Student: The target is TIC22, a chloroplast protein from pea. Its site combines helices, strands and loops, with hydrophobic patches among charged residues.

Target sequence: ATLTPNHVAKSLAGTSVYTVSNSDNEFVLMSDAEGAKSIGLLCFRQEDAEAFLAQVRSRKKEFRGGAKVVPITLDQVYMLKVEGIAFRFLPDPVQIKNALELRAANRGSFDGVPVFQSDLLVVKKKNKRYCPVYFSKEDLEYELSKVSRSSKGVGVSQHIMVGSFEDVLKKMELSEKSSGWEDLVFIPPGKKHSQHMQEVIA

Starting antibody Fv: VH: EVQLVQSGAEVKKPGESLKISCKGSGYSFTGYWLGWVRQMPGKGLDWIGIIYPGDSDTYYSPSFQGQVTMSVDKSITTAYLQWNSLKASDTAMYYCARLSEYDFYGMDVWGQGTLVTVSS VL: DIQMTQSPSSLSASVGDRVTITCRASQGIRSWLAWYQQKPEKAPKSLIYAAYSLQSGVPSRFSGSGSGTDFTLTISSLQPEDFATYYCQQYYSYPYTFGQGTKLEIK

The predicted pose of the binder on its target:
């Protein structure tokens, strides 16, 4: 059997993103780039959602008194996506820069929300192995700096892998139980993986 | 296909009036802000302002306030840029461009431009 | 008004080169920056919105980065069709303003 939506959602718990709602607490939707469908914008930084709110208010007078920035967790977003709501992420620009620097110089743009992982980091808890996936390269680097001195001596360049959050989610959704994809856990920006594990696994 | 088609080149003398047009097609004309941009010969791009065809609300760049008038005729999906009295310094290429919904994708569709030449 | 300053004003490069153009805002504009490409006698073409997102149909060799006041446009491997003038524009606060442009020429 493939991983359930609840399992995928649970792996995303604790990470907040920001969107704009109207006075009726409905997401403010906009056309996607192709004009084909309506999408909700989800910003990893609150300040980007605040800037988008200002544009919404400037463009439609009906939103001036009632539209607001609201937080939503990625597990809630995932369940809404399962229900058929379309979203577009606006990543943290620092993480876009980090992703571009990790790729080959001639590859060009990065599409999607960057996520970072290292094969040097595996967390064992209750006889189970968890593979932490970070939204912040800096948080991953902090955890790597705590690995033994011999690990630091092997490679300063470190084998940090970068991927797309969207691609990882798609692979999780298509994977069978016991494939290893069930052991991923996403680490919110600014949290240590051990602290986050206690908050979501308990 | 979303298009903005502008009126043809104009040659005018100082003091004459002028109204140039930008016709939108392939999208809901009244649902998107439309902007005007000036490019003087050999120079960069200057933002003139934006107009919302749905209610004719406008925002002008301060350097263009009172110098030019933006308007729309939504029944024929056409926007206008108008001068009451042209100056030689108005010689430039003028572009219209659509702002995406809530400006998120920037100015995503551009007209081909209208060259305005003002000389005695 | 928010001033947008591009650097360099012009640049010569060869096909295959990696090219970087910078744009600096006089005050913070978050991520509300666009990049446009303009070829001689043509209208500008939208390349990048929200500082780092590619417009539909734009080749992946183009990339943008930055937020706040300092932004870059990079072409990872220059192609013959990339010789043009490039403009940044802030669309954070009225009046929206353009950089003065960067002319990219073939060497």
């Amino acid at each position: 059997a493939t991983l359930t939506p609840n399992h995928v959602a649970k792996s995303l718990a604790g990470t907040s993103v920001y969107t704009v709602s109207n006075s009726d607490n409905e997401f403010v939707l906009m056309s996607d780039a192709e004009g084909a469908k309506s999408i909700g914008l989800l910003c990893f930084r609150q300040e980007d959602a605040e800037a988008f709110l200002a544009q919404v208010r400037s463009r439609k007078k009906e939103f001036r008194g009632g539209a607001k920035v609201v937080p939503i967790t990625l597990d809630q977003v995932y369940m809404l996506k399962v229900e058929g709501i379309a979203f577009r992420f606006l990543p943290d620009p620092v993480q876009i820069k980090n992703a571009l620097e990790l790729r080959a110089a001639n590859r060009g743009s990065f599409d999607g929300v960057p996520v970072f992982q290292s094969d040097l980091l595996v967390v064992k808890k209750k006889n189970k192995r968890y593979c932490p996936v970070y939204f912040s390269k800096e948080d991953l680097e902090y955890e790597l700096s705590k690995v033994s001195r011999s690990s630091k001596g092997v490679g300063v360049s470190q084998h940090i892998m970068v991927g797309s959050f969207e691609d990882v989610l798609k692979k999780m959704e298509l994977s069978e139980k016991s494939s290893g994809w069930e052991d991923l856990v996403f680490i919110p920006p600014g949290k240590k993986h051990s602290q986050h594990m206690q908050e979501v696994i308990a | 296909e979303v298009q903005l088609v502008q009126s043809g080149a104009e040659v005018k003398k100082p003091g004459e009036s002028l109204k140039i047009s930008c016709k939108g097609s392939g999208y809901s004309f009244t649902g998107y802000w439309l902007g005007w941009v000036r490019q003087m010969p050999g120079k960069g791009l200057d933002w003139i302002g934006i107009i919302y065809p749905g209610d004719s609300d406008t925002y002008y760049s301060p350097s263009f306030q009172g110098q030019v008038t933006m308007s729309v005729d939504k029944s024929i999906t056409t926007a206008y840029l108008q001068w009451n009295s042209l100056k030689a310094s108005d010689t430039a290429m003028y572009y219209c461009a659509r702002l995406s919904e809530y400006d998120f994708y920037g100015m995503d569709v551009w007209g081909q431009g209208t060259l305005v030449t003002v000389s005695s | 008004d928010i001033q947008m300053t591009q650097s360099p004003s012009s640049l010569s490069a060869s096909v295959g080169d990696r090219v970087t153009i910078t744009c600096r805002a006089s005050q913070g504009i978050r991520s509300w920056l666009a990049w446009y490409q303009q070829k001689p006698e043509k209208a500008p073409k939208s390349l990048i919105y929200a500082a780092y997102s590619l417009q539909s149909g734009v080749p992946s060799r183009f990339s943008g980065s930055g937020s706040g006041t300092d932004f870059t446009l990079t072409i990872s491997s220059l192609q013959p069709e990339d010789f043009a003038t490039y403009y940044c524009q802030q669309y954070y606060s009225y009046p929206y303003t353009f950089g003065q442009g960067t002319k990219l020429e073939i060497k």

How do they meet?

Tutor: All structures and binding effects here are computed estimates, untested by experiment. H: and L: mark the antibody's heavy and light chains, each numbered sequentially; target residues have no prefix. In CDR-H3, H:Y102 and H:F104 cover hydrophobic residues around M30, while H:D103 pairs with R59. The light chain reaches from A51 across P93 to S109.

Student: What does H:Y59R + L:R30G + L:A50Y + L:Y92N do?

Tutor: It is predicted to be beneficial and becomes the baseline. In CDR-L2, L:A50 only grazes L90, whereas tyrosine rests against L90 and D48 and hydrogen-bonds to the latter. A ring with a hydroxyl plausibly suits this mixed surface. The other mutations give up contacts with R64, E47 and A51, and none of the four can be credited alone.

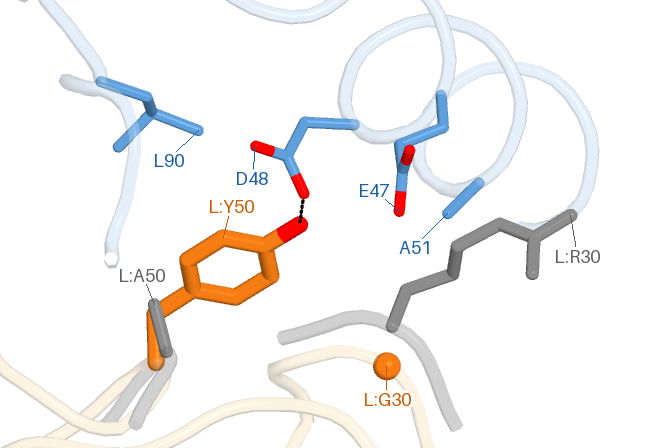
L:A50Y and L:R30G near E47, D48, A51 and L90, with old side chains gray, new ones orange and target residues blue. Only one of the repeated predictions is pictured each time, with dashes for its possible hydrogen bonds; the text follows the consensus of the predictions, so the two can differ.

Student: And H:G31K + H:R59T + L:S56K?

Tutor: This round is predicted to be neutral, so the baseline stays. Neither heavy-chain position holds a steady target contact before or after. In CDR-L2, L:K56 lies against E34, replacing serine's hydrogen bond, but forms no salt bridge despite the opposite charges.

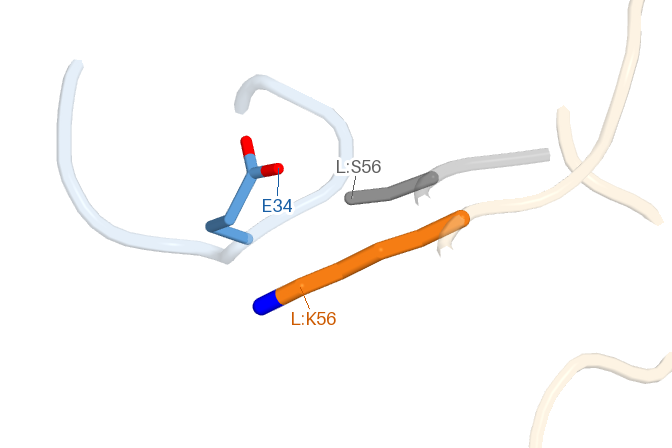
L:S56K beside E34.

Student: What about H:G31K + H:R59T + L:G30R?

Tutor: The predicted effect is negative, and the set is dropped. H:K31 in CDR-H1 gains a hydrogen bond to S31, and L:R30 in CDR-L1 reaches A51. However, H:Y105 loses its contact with D32 and its hydrogen bonds to the backbone of S31 and A33. That looser hold on the loop may outweigh the gains.

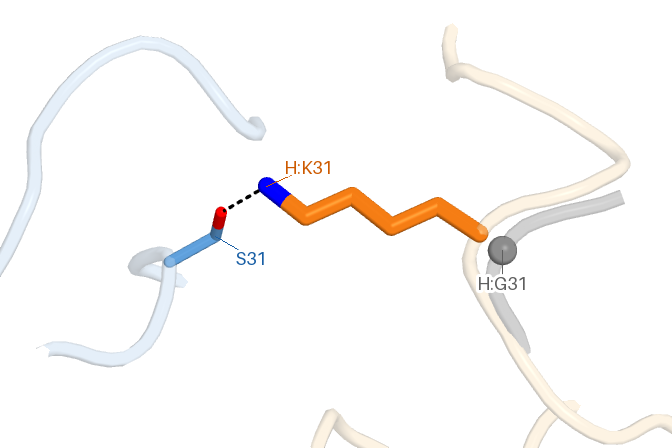
H:G31K beside the target's S31.

Student: How does L:G28D + L:Y50K + L:Y52S fare?

Tutor: It is expected to reduce affinity and is discarded. L:K50 still touches L90 but lets go of D48. L:Y52 lies across P91, P93 and I96 and hydrogen-bonds to the P91 backbone; serine keeps only I96. Aromatic rings fit well against prolines, so removing these CDR-L2 tyrosines probably costs useful packing. L:D28 makes no lasting contact.

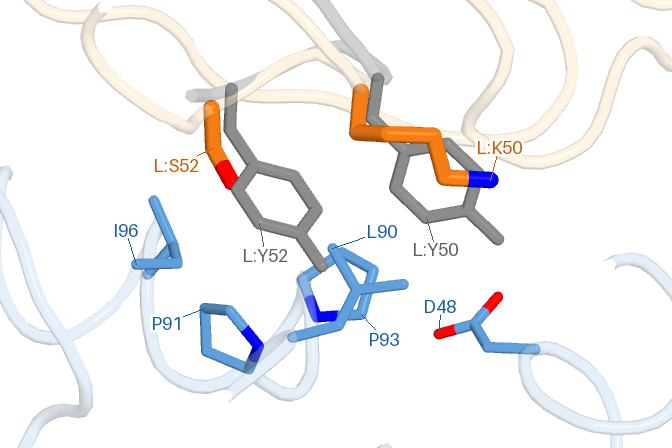
L:Y52S and L:Y50K with D48, L90, P91, P93 and I96.

Student: What happens with L:W32Y + L:Y50L + L:Q55V?

Tutor: That combination is predicted to be harmful, so the baseline holds. In CDR-L1, L:Y32 keeps tryptophan's contacts with A51 and Q55, while L:V55, like the glutamine, stays off the target. L:L50 loses D48 and only brushes L90, which H:F104 also leaves. Leucine's shorter reach and lack of a hydroxyl may be responsible.

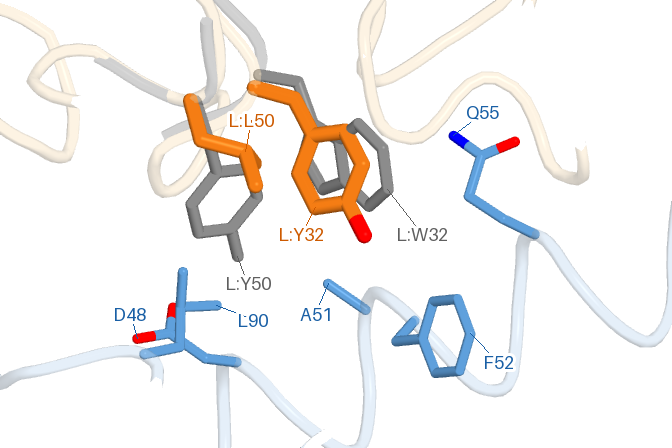
L:W32Y and L:Y50L with D48, A51, F52, Q55 and L90.

Student: And H:G31K + H:R59T + H:Y102F?

Tutor: This is predicted to be slightly helpful and is carried forward. H:F102 keeps tyrosine's contacts with V28, M30, F52, V56, R59 and K60, and adds F63. The largely hydrophobic pocket may prefer a ring without a hydroxyl. H:K31 and H:T59 have no steady partners, but H:D55 gains a salt bridge to K61, so the source of the gain is uncertain.

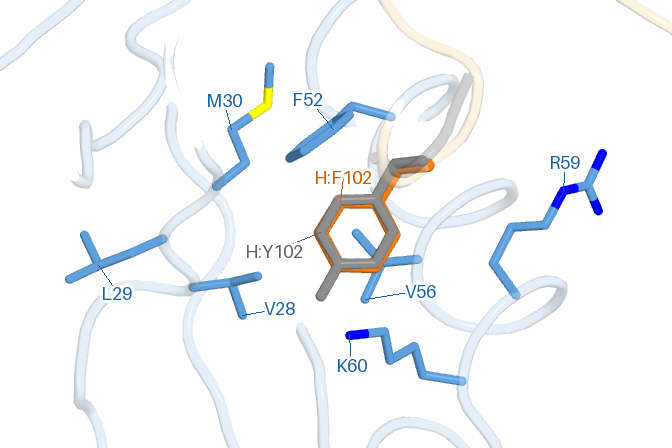
H:Y102F among V28, L29, M30, F52, V56, R59 and K60.

Student: What comes of H:S100G + H:F102Y + L:S31T?

Tutor: Little change in affinity is expected, and the baseline stays. H:Y102 loses F63, while H:G100, like serine, has no stable contact. L:T31 in CDR-L1 turns a glancing touch on P93 into packing, and L:Y50 loses its hydrogen bond to D48. Any preference for phenylalanine in the pocket looks small.

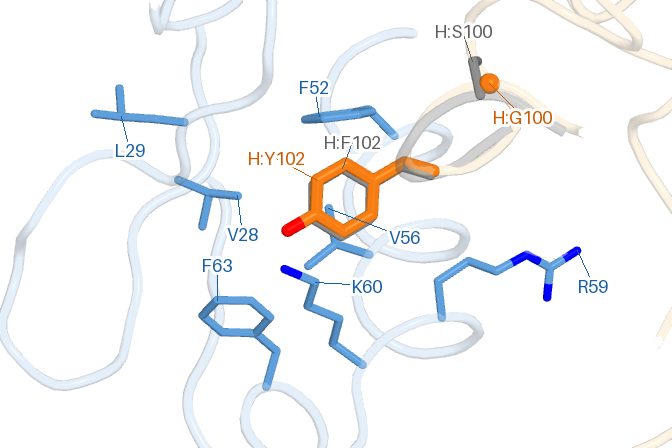
H:F102Y and H:S100G with V28, L29, F52, V56, R59, K60 and F63.

Student: How about H:F102Y + H:D103E?

Tutor: The pair is predicted to be deleterious and is not kept. Tyrosine trades F63 for Q55. Glutamate preserves aspartate's salt bridge to R59 but no longer packs against it, and the bridge from H:D55 to K61 disappears. The extra methylene may fit poorly even though the charge is the same.

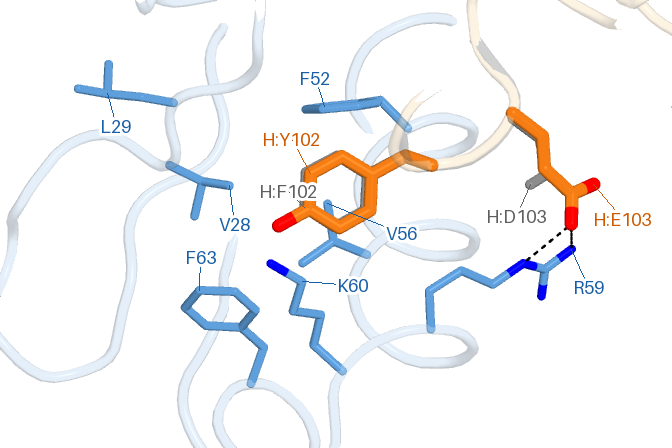
H:F102Y and H:D103E with V28, L29, F52, V56, R59, K60 and F63.

Student: And H:F102Y + H:Y105W?

Tutor: The predicted effect is negative, leaving the baseline in place. H:Y102 again loses F63. H:W105 touches more of the target, adding packing against S31 and I39, but forfeits tyrosine's hydrogen bonds to the S31 and A33 backbone. L:Y94 also releases R59. Extra bulk seems a poor substitute for those polar contacts.

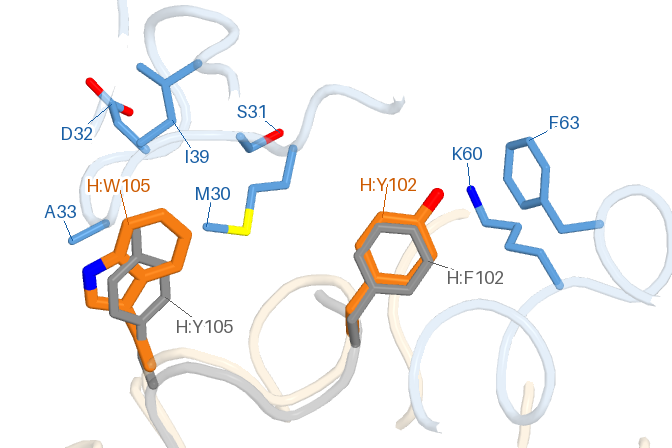
H:F102Y and H:Y105W with M30, S31, D32, A33, I39, K60 and F63.

Student: What does L:S31T + L:Y94W do?

Tutor: It is expected to enhance affinity slightly and becomes the baseline. Threonine, with its added methyl, settles against P93, and H:F104 gains R88. Yet L:W94 in CDR-L3 loses tyrosine's hydrogen bond and packing with R59, and L:Y50 parts from D48. The contacts do not readily explain the gain.

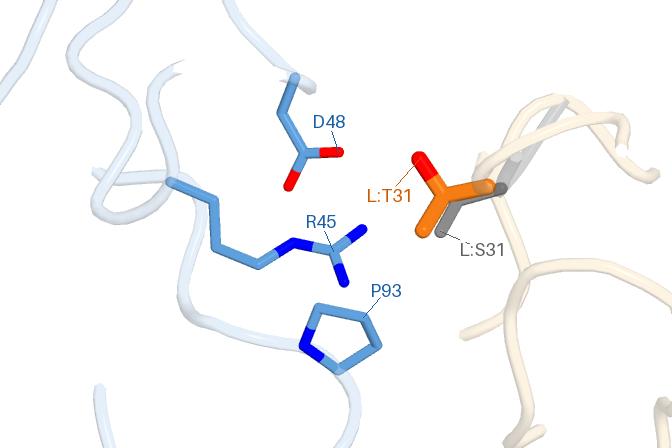
L:S31T near R45, D48 and P93.

Student: What about L:T31S alone?

Tutor: The reversal is predicted to be harmless, though without benefit, so threonine stays. Serine merely skims R45, D48 and P93, while L:Y50 recovers D48 and packing against R88 diminishes. The two arrangements appear to be an even trade.

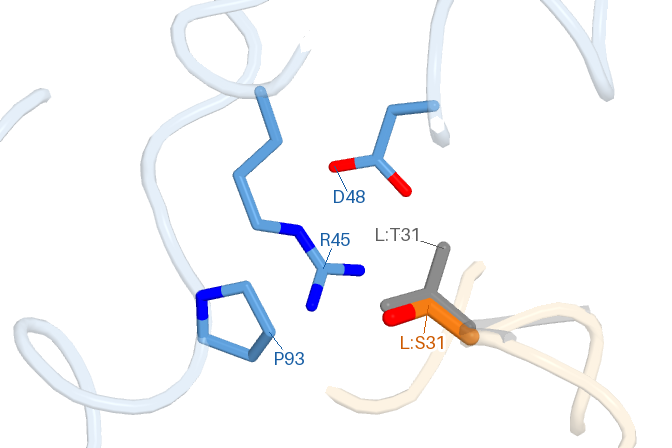
L:T31S near R45, D48 and P93.

Student: How does H:D57E + L:S56R turn out?

Tutor: It is predicted to be neutral and is not adopted. In CDR-H2, H:E57 exchanges a faint contact with K61 for a salt bridge to R64. L:R56 bridges to E34, where serine has no steady contact. Such pairs may only repay the cost of taking charges away from water.

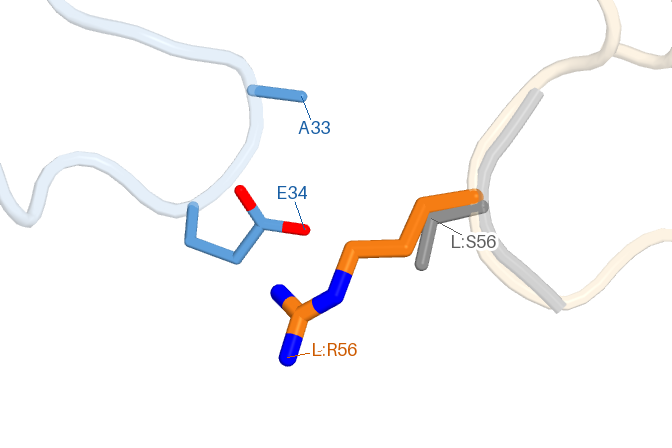
L:S56R beside A33 and E34.

Student: And H:S28D + H:D57E + H:M107F?

Tutor: The predicted effect is negligible, so the baseline stands. H:D28 and H:F107, like the residues they replace, do not engage the target. H:E57 leaves K61 and this time forms no salt bridge, suggesting that its pairing with R64 is unreliable.

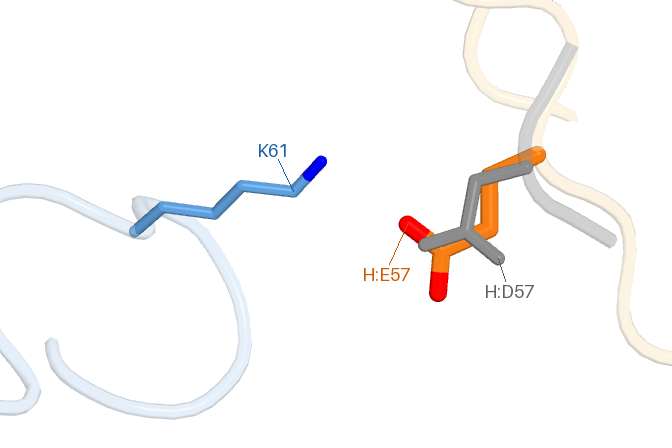
H:D57E near K61.

Student: What follows from L:T31V + L:W94Y?

Tutor: Affinity is expected to stay about the same, and neither mutation is kept. Valine meets P93 as the similarly shaped threonine does, so the hydroxyl seems dispensable. L:Y94 regains its hydrogen bond and packing with R59, without a net advantage for the pair.

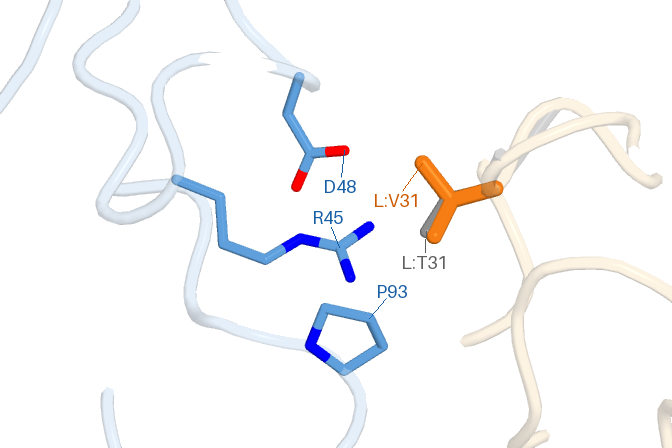
L:T31V near R45, D48 and P93.

Student: What about H:W33F?

Tutor: This mutation is predicted to be neutral, and tryptophan remains. Both rings lie against R59 from CDR-H1. The smaller aromatic apparently suffices beside the arginine, although H:D55 loses its bridge to K61.

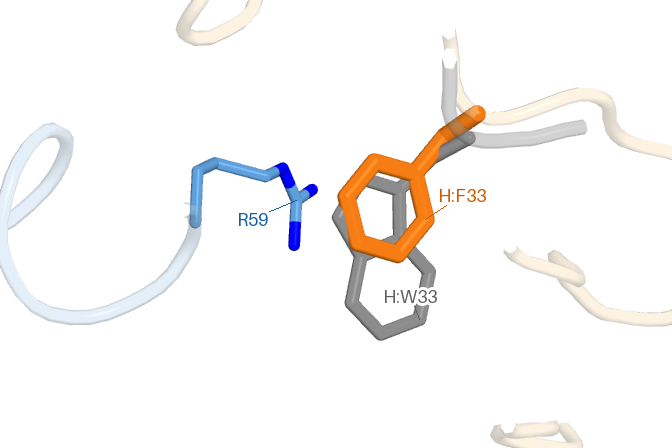
H:W33F beside R59.

Student: Which design is best overall?

Tutor: The one carrying H:G31K + H:Y59T + H:Y102F + L:R30G + L:S31T + L:A50Y + L:Y92N + L:Y94W. It is predicted to be far better than the start, with a confidently modeled interface.

Its sequence: VH: EVQLVQSGAEVKKPGESLKISCKGSGYSFTKYWLGWVRQMPGKGLDWIGIIYPGDSDTTYSPSFQGQVTMSVDKSITTAYLQWNSLKASDTAMYYCARLSEFDFYGMDVWGQGTLVTVSS VL: DIQMTQSPSSLSASVGDRVTITCRASQGIGTWLAWYQQKPEKAPKSLIYYAYSLQSGVPSRFSGSGSGTDFTLTISSLQPEDFATYYCQQYNSWPYTFGQGTKLEIK

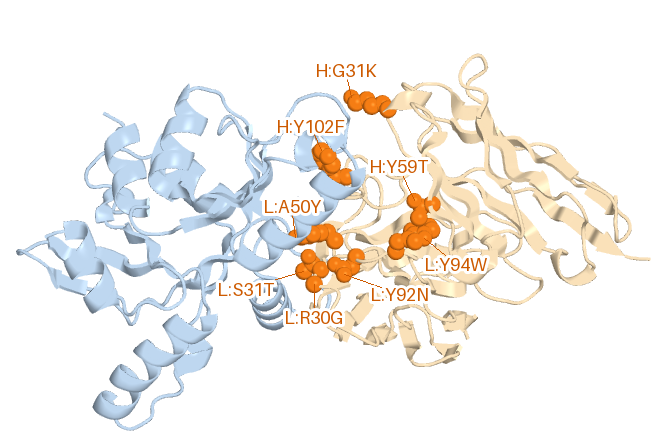
The final complex, with the target pale blue, the binder pale orange and side chains that differ from the start as orange spheres.

Student: So what does this target want from a binder?

Tutor: The predictions favor an aromatic CDR-H3: H:F102 in the pocket lined by V28, M30, F52 and V56, H:F104 against M30, L41 and L90, and H:Y105 bonding to the backbone of S31 and A33. Beside R59, they favor the short acidic H:D103 and a ring such as H:W33 or H:F33. On the light chain, L:Y50 covers L90, L:Y52 spans P91, P93 and I96, and L:W32 rests on the helix around F52. A small side chain such as L:T31 is enough near P93.

The changes to avoid, though seen only in combinations, are replacing the CDR-L2 tyrosines with nonaromatic residues, lengthening H:D103 and enlarging H:Y105. Extra salt bridges to E34 and R64 bring no predicted gain.